Side-chain changes in a minibinder against a Streptomyces AcrR-family regulator

The target was a DNA-binding transcriptional regulator of the AcrR family from Streptomyces.

Target sequence: MAGVRQFDEQATLGRALEVFAVRGYRATTMLHLAVGTGVQRGSLYHAYGGKEQIFLRVFGDHTRAFLVGAAQALGQDDRHSALLAFFDHCIRSITAGTPSRGCLSTRTVIEASSEIPQVETVVRTFLDDLEDTVHNGLAAIDDDDLAVDLRSAARLVVTTTRGLAVMERAHHEPDRLRDIAAALVTSLTGHGRPG

Starting binder sequence: SLEAELKRLFDEMEELDKKIEILMGNEPEDSTLEAVLEVFRVVGDDPEAKHLYDDSTDPGFTAELKKALAEYDEKNERFIEVYKELQQ

A model of the two together, with the target as the first chain:
């Protein structure tokens, strides 16, 4: 047992993630975090400091894990398969939970980015890192099938992930999300005529 | 009634929450019973999380803050008990 902590930190941060996903950063209070994690208020303050610090930790851990999975999904033999696997990774994340909790990073951009500098910075950094992850994953594949340059493709892909998150909140239809992703992938990689 | 007790506990917890935030140097924020119940329904109570914590080792916590935290945690435990009884 380490220090003064008497709670499972991984479980606690996972539950805090769900609270932030359900309510958004701005609407979440320490009261909600205590309720959602089942951890006493003093323990949360002692371990993390407060709402902002808990969010930055949770967001950082969540997005780092997401980026690892994204890079792994892109490790396919061709760019078409890589982008399909990448979007499957994204859609599984967006639709996770019962009921689904949506996309924390998209919600944070919309709700918090202009008024909370440290939150704005971590969201921007995540989106830049995601674009680089897609770009670098496609660049590593010896394939010559993109309708646009690699950077433009990466930007379109990342932008589409944000749109998928918005559409998921409106419709709650995973198959619709998959159809949108497949159409983009076909447009980016299957563009052109037989022969 | 249990519903009345639940509402009373929430009101007391919200007042303690505001006091705690002021003592921590933060701006207090309002909440509602409905918001707390929403968190409960979606996230649930985690019985594997240990609720005990020794904050006597934190030199930044004044005696007033420690008392408010203890009062809050006591009411939170009763709130959870009442909520669970209402679900049965």
């Amino acid at each position: 047992m380490a220090g003064v902590r008497q709670f499972d930190e991984q479980a606690t941060l996972g539950r805090a993630l769900e609270v932030f996903a359900v309510r958004g950063y701005r609407a979440t209070t320490m009261l909600h975090l205590a309720v959602g994690t089942g951890v006493q208020r003093g323990s949360l303050y002692h371990a993390y400091g407060g709402k902002e610090q808990i969010f930055l930790r949770v967001f950082g851990d969540h997005t780092r894990a997401f980026l690892v999975g994204a890079a792994q999904a892109l490790g396919q033999d061709d760019r078409h398969s890589a982008l399909l696997a990448f979007f499957d990774h994204c859609i599984r994340s967006i639709t996770a939970g019962t009921p689904s909790r949506g996309c924390l990073s998209t919600r944070t951009v919309i709700e918090a980015s202009s008024e909370i500098p440290q939150v704005e910075t971590v969201v921007r950094t995540f989106l830049d890192d995601l674009e680089d992850t897609v770009h670098n994953g496609l660049a590593a594949i010896d394939d010559d099938d993109l309708a646009v340059d690699l950077r433009s493709a990466a930007r379109l892909v990342v932008t589409t992930t944000r749109g998928l998150a918005v559409m998921e909140r409106a419709h709650h239809e995973p198959d619709r999300l998959r159809d949108i992703a497949a159409a983009l992938v076909t447009s980016l990689t299957g563009h052109g005529r037989p022969g | 009634s249990l519903e009345a007790e639940l509402k009373r506990l929430f009101d007391e917890m919200e007042e303690l929450d505001k006091k705690i935030e002021i003592l921590m140097g933060n701006e207090p924020e309002d909440s509602t019973l409905e918001a707390v119940l929403e968190v409960f329904r979606v996230v649930g109570d985690d019985p594997e999380a240990k609720h005990l914590y020794d904050d006597s080792t934190d030199p930044g916590f004044t005696a007033e803050l420690k008392k408010a935290l203890a009062e809050y945690d006591e009411k939170n435990e009763r709130f959870i008990e009442v909520y669970k009884e209402l679900q049965q």

Nothing here rests on binding measurements; every structure and outcome was computed.

The first design combined V39E and D46L and was a far poorer predicted binder than the start. Binder Val39, on helix 2, had nestled among target Val19, Arg23, His32 and Val35, while loop residue Asp46 formed a salt bridge with target Arg15. No reliable pose emerged, possibly because a charge was costly in valine's largely nonpolar site.

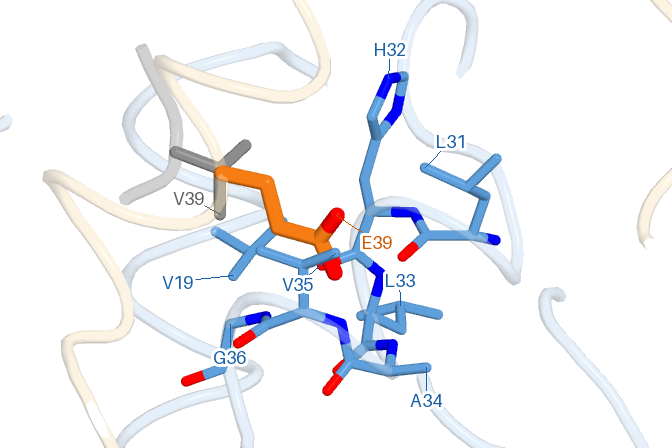
V39E overlaid on the earlier pose near target Val19, His32 and Val35, with the old side chain gray, the new orange and target residues blue. In every panel, a dashed line is a polar contact in that particular model; a bond that most other predictions lack is treated as absent in the text.

F40I with V43F was expected to hurt. On binder helix 2, position 40 still touched target Val35. Phe43 kept the backbone hydrogen bond to target Arg15 but traded packing there for Val19, so its bulk may have shifted the fit.

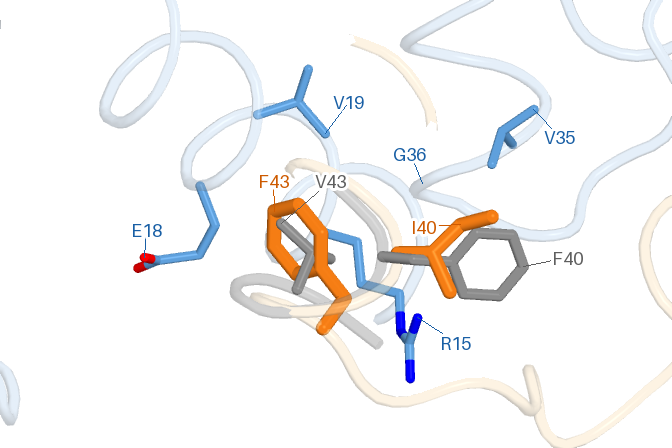
V43F and F40I beside target Arg15, Glu18, Val19 and Val35.

V42Y with Y53F was far inferior by the score. Binder Val42 had rested against target Val22, and binder Tyr53 against target Arg5, Ser43 and His46. Without a trustworthy pose, crowding at 42 could not be distinguished from loss of the hydroxyl at 53.

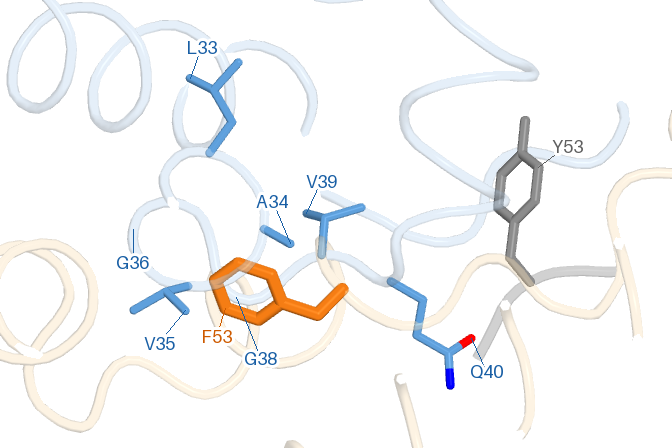
Y53F overlaid on the earlier pose near target Gly38, Val39 and Gln40.

K50G, in the loop after helix 2, gave a poorer predicted binder. Lysine had only grazed target Gln6, whereas glycine made a backbone-to-backbone hydrogen bond with target Gly38. Added loop flexibility may have outweighed that bond.

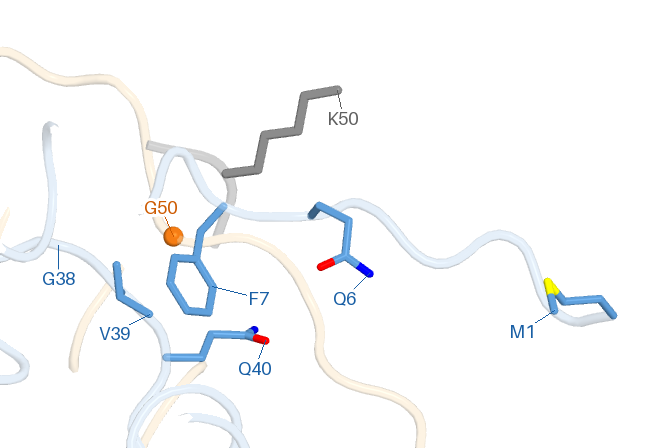
K50G with target Gln6, Gly38 and Val39.

M24Y with H51Y was inferior by the score. Binder position 24 still met target Tyr45, and Tyr51 reached target Arg5. Despite further new contacts, binder Asp58 lost its hydrogen bond to target His46. These mixed changes offered no clear cause.

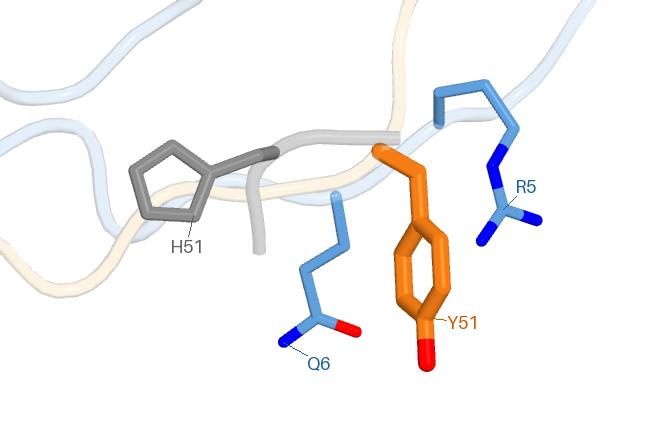
H51Y near target Arg5 and Gln6, with the old binder overlaid on the new pose.

F40E with D46E was expected to hurt. Binder Glu40 put a charged side chain against nonpolar target Val35, and the longer acid at 46 lost the salt bridge to target Arg15. Either could have contributed. The start remained the best design so far.

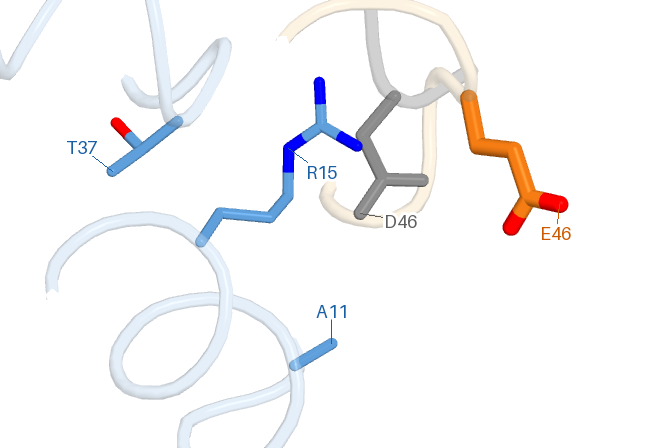
D46E with target Ala11, Arg15 and Thr37.

Y72F, on helix 3, produced a better predicted binder and was carried forward. The ring kept its packing with target Leu31 and Arg41 and added Ala34, suggesting that this patch preferred a ring without a polar hydroxyl. Binder Asp46 lost its salt bridge to target Arg15, so that pairing appeared dispensable.

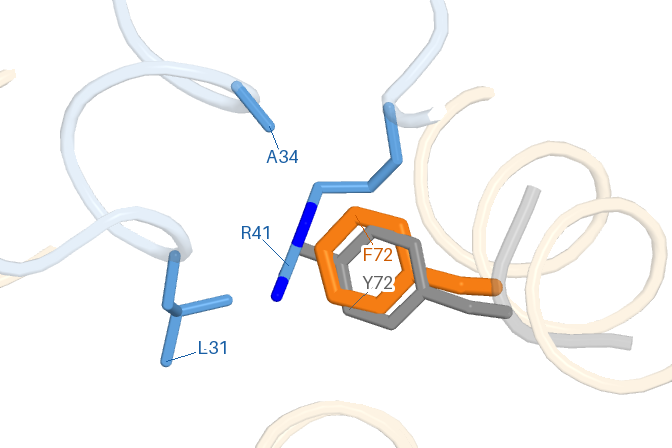
Y72F among target Leu31, Ala34 and Arg41.

Adding Y53F and F61K was expected to hurt greatly. Binder Phe53 still touched target Ser43, position 61 remained marginal near target Gly42, and binder Asp58 lost its bond to target His46. Replacing an aromatic ring with lysine may have unsettled the loop, but the contacts hardly explained so large a drop.

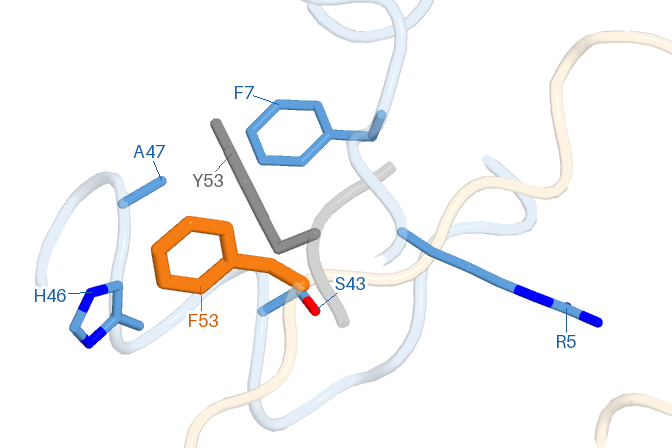
Y53F with target Arg5, Ser43 and His46.

H51Q with L52H left the score about level and was not kept. Binder Gln51 gained packing with target Val39. Position 52 exchanged target Asp8 for Phe7 and a hydrogen bond to the Gln6 backbone, apparently an even trade.

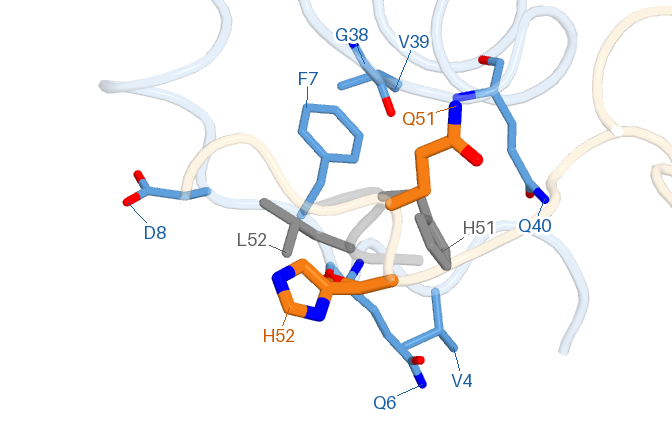
L52H and H51Q near target Gln6, Phe7, Asp8 and Val39.

F10L with G44A made a far poorer predicted binder. Binder Phe10 had merely brushed target Leu31, and neither Gly44 nor the replacements held a lasting contact. The pose changed, perhaps because the binder's own shape depended on the helix 1 ring or the loop glycine.

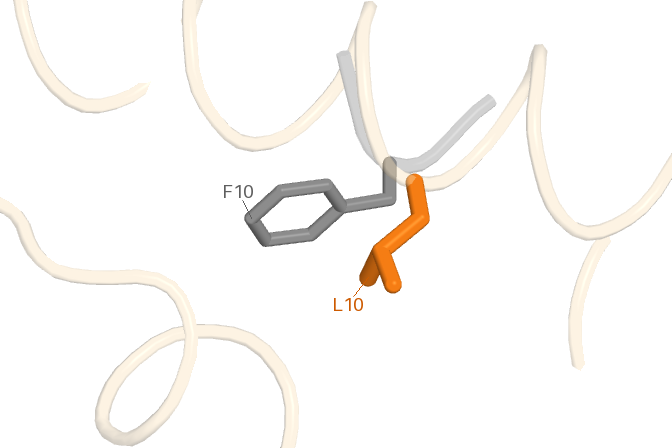
F10L with the old binder overlaid on the new pose and no target residue close enough to draw.

D58T made little predicted difference and was set aside. The loop aspartate had hydrogen-bonded to target His46, which threonine scarcely reached. Losing this bond therefore seemed insufficient to explain the earlier setbacks.

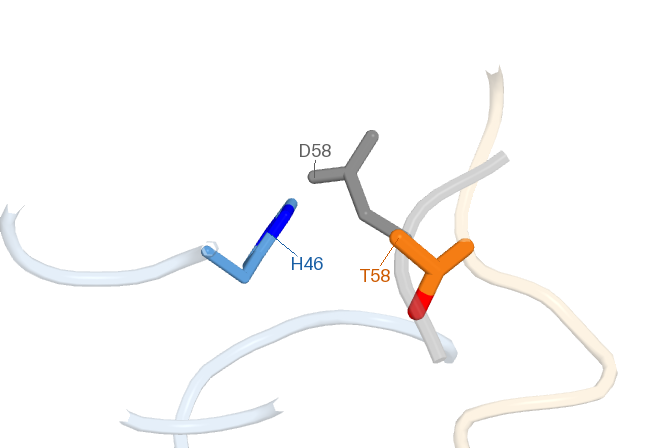
D58T beside target His46.

D17P with E29D was far inferior by the score. Binder Asp17 had touched target Leu31 and paired with Arg41, while binder Glu29 lay against target Thr29. No dependable pose remained. Proline removed a charge and, lacking a backbone amide hydrogen, probably disrupted helix 1, although it was not tested alone.

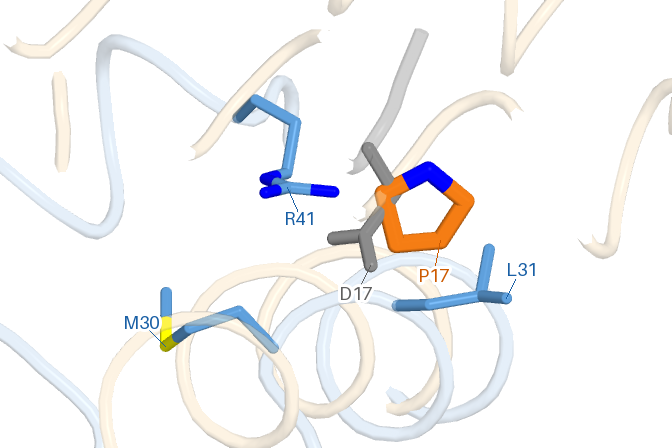
D17P overlaid on the earlier pose near target Met30, Leu31 and Arg41.

S31V with A35S was expected to help, and both joined Y72F in the best design so far. Binder Ser31 had hydrogen-bonded to target His32. Now Ser35, on binder helix 2, supplied that bond, while Val31 in the preceding loop lay against target Thr29 and His32. The pair seemed to add nonpolar packing while preserving a polar partner for the histidine.

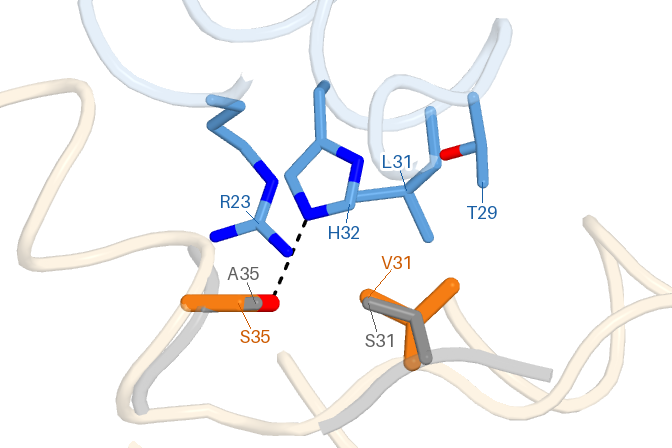
S31V and A35S around target Thr29 and His32.

E21H with Y53H scored about the same and was not retained. Binder position 21 gave up its salt bridge to target Arg41 and hydrogen bond to Tyr45. Binder His53 left target Arg5 and His46, touching Gln40 and bonding to Ser43. New packing between binder Phe61 and target Tyr45 may have offset some losses.

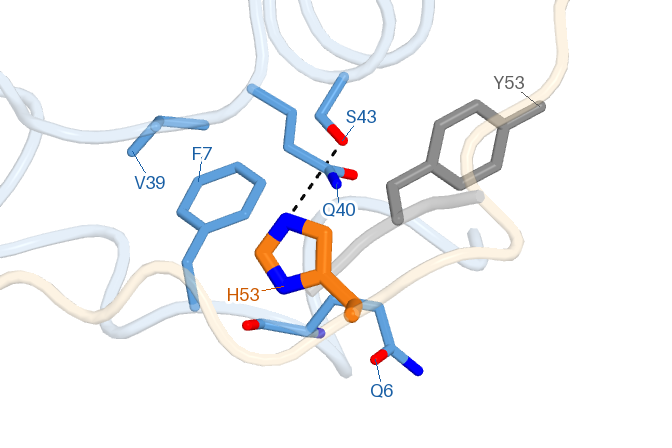
Y53H near target Gln40 and Ser43, with the old binder overlaid on the new pose.

F40L with A49Y was superior by the score, and both mutations were kept. Leucine preserved the nonpolar contact with target Val35, while the loop tyrosine, like alanine before it, only skimmed the target around Arg15 and Gly38. Binder Ile20 and Val42 regained contact with target Tyr45 and Glu18, respectively. The binder may have seated better, but neither mutation could be credited alone.

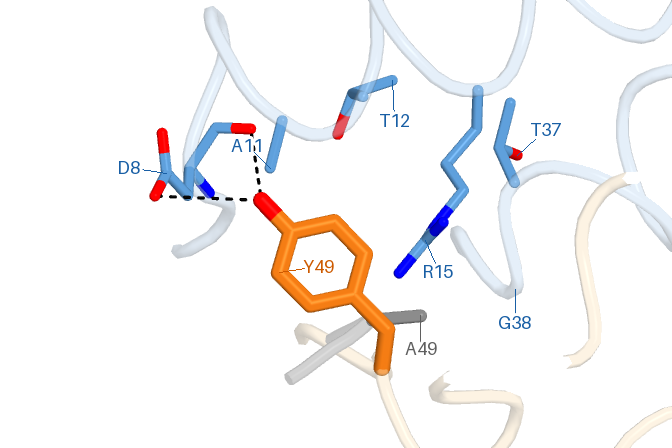
A49Y near target Ala11, Arg15 and Gly38.

K50T with H51W gave a comparable predicted binder and was not adopted. Binder Lys50 had leaned on target Gly38, and binder His51 had hydrogen-bonded to the target backbone at Gln6 and Asp8. Both replacements made only glancing contacts, suggesting that those interactions contributed little.

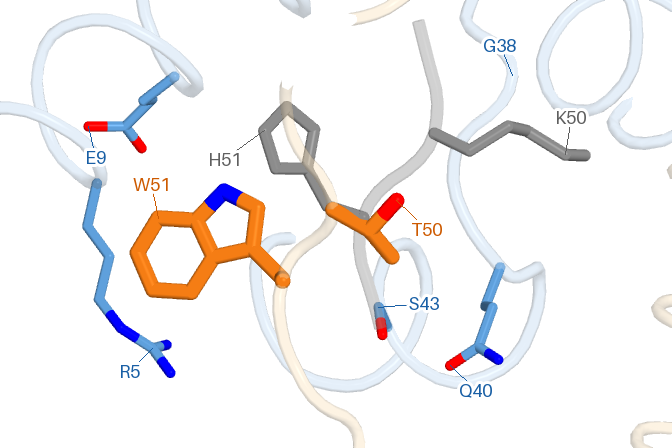
H51W and K50T near target Arg5, Gly38 and Gln40, with the old binder overlaid on the new pose.

Y49F was about neutral by the score and was not kept. Phenylalanine settled against target Gly38, which tyrosine had only grazed, while binder Tyr53 lost packing with target His46. The hydroxyl at 49 appeared unnecessary.

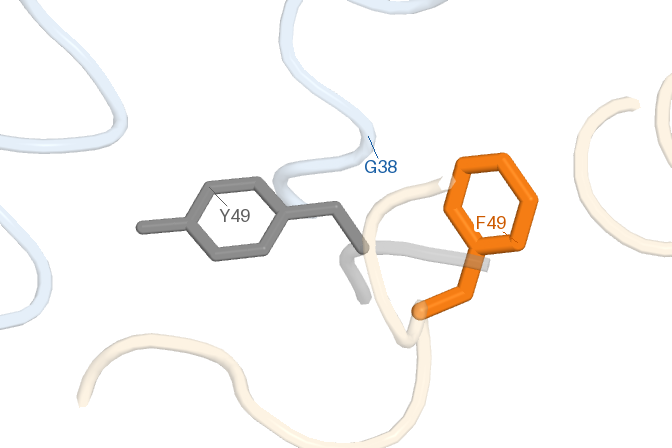
Y49F beside target Gly38, with the old binder overlaid on the new pose.

The best design overall carried S31V, A35S, F40L, A49Y and Y72F. It was a far better predicted binder than the start, with a confidently modelled interface.

Final binder sequence: SLEAELKRLFDEMEELDKKIEILMGNEPEDVTLESVLEVLRVVGDDPEYKHLYDDSTDPGFTAELKKALAEFDEKNERFIEVYKELQQ

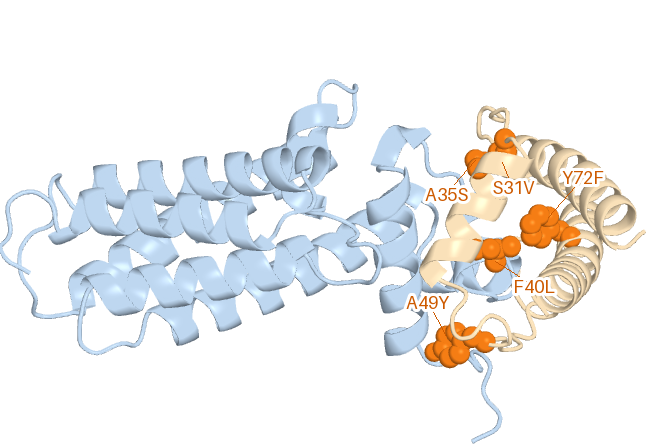
The final complex, with the target pale blue, the binder pale orange and side chains that differ from the start as orange spheres.

For this target, the predictions favored nonpolar side chains along its stretch from Thr29 to Val35. The clearest case was binder Phe72 against target Leu31, Ala34 and Arg41. Paired mutations also supported binder Leu40 against target Val35, and binder Val31 with a small hydrogen-bonding Ser35 around target His32. Binder valines 36, 39, 42 and 43 supplied compact packing from helix 2.

Around that packing, the favored design matched acids to arginines: binder Asp17 and Glu21 to target Arg41, and binder Glu38 to target Arg23, though Glu21 was replaceable in one pairing. Binder position 53 suited a polar ring near target Ser43, on evidence from paired mutations only, while positions 49, 51, 52 and 58 tolerated some variety.

The predictions disfavored glycine at binder position 50. They also disfavored designs with charge at 39 or 40, aromatic bulk at 42 or 43, proline in helix 1, or replacements of Phe10, Gly44 or Phe61, although each of these came with a second mutation that may have shared the blame.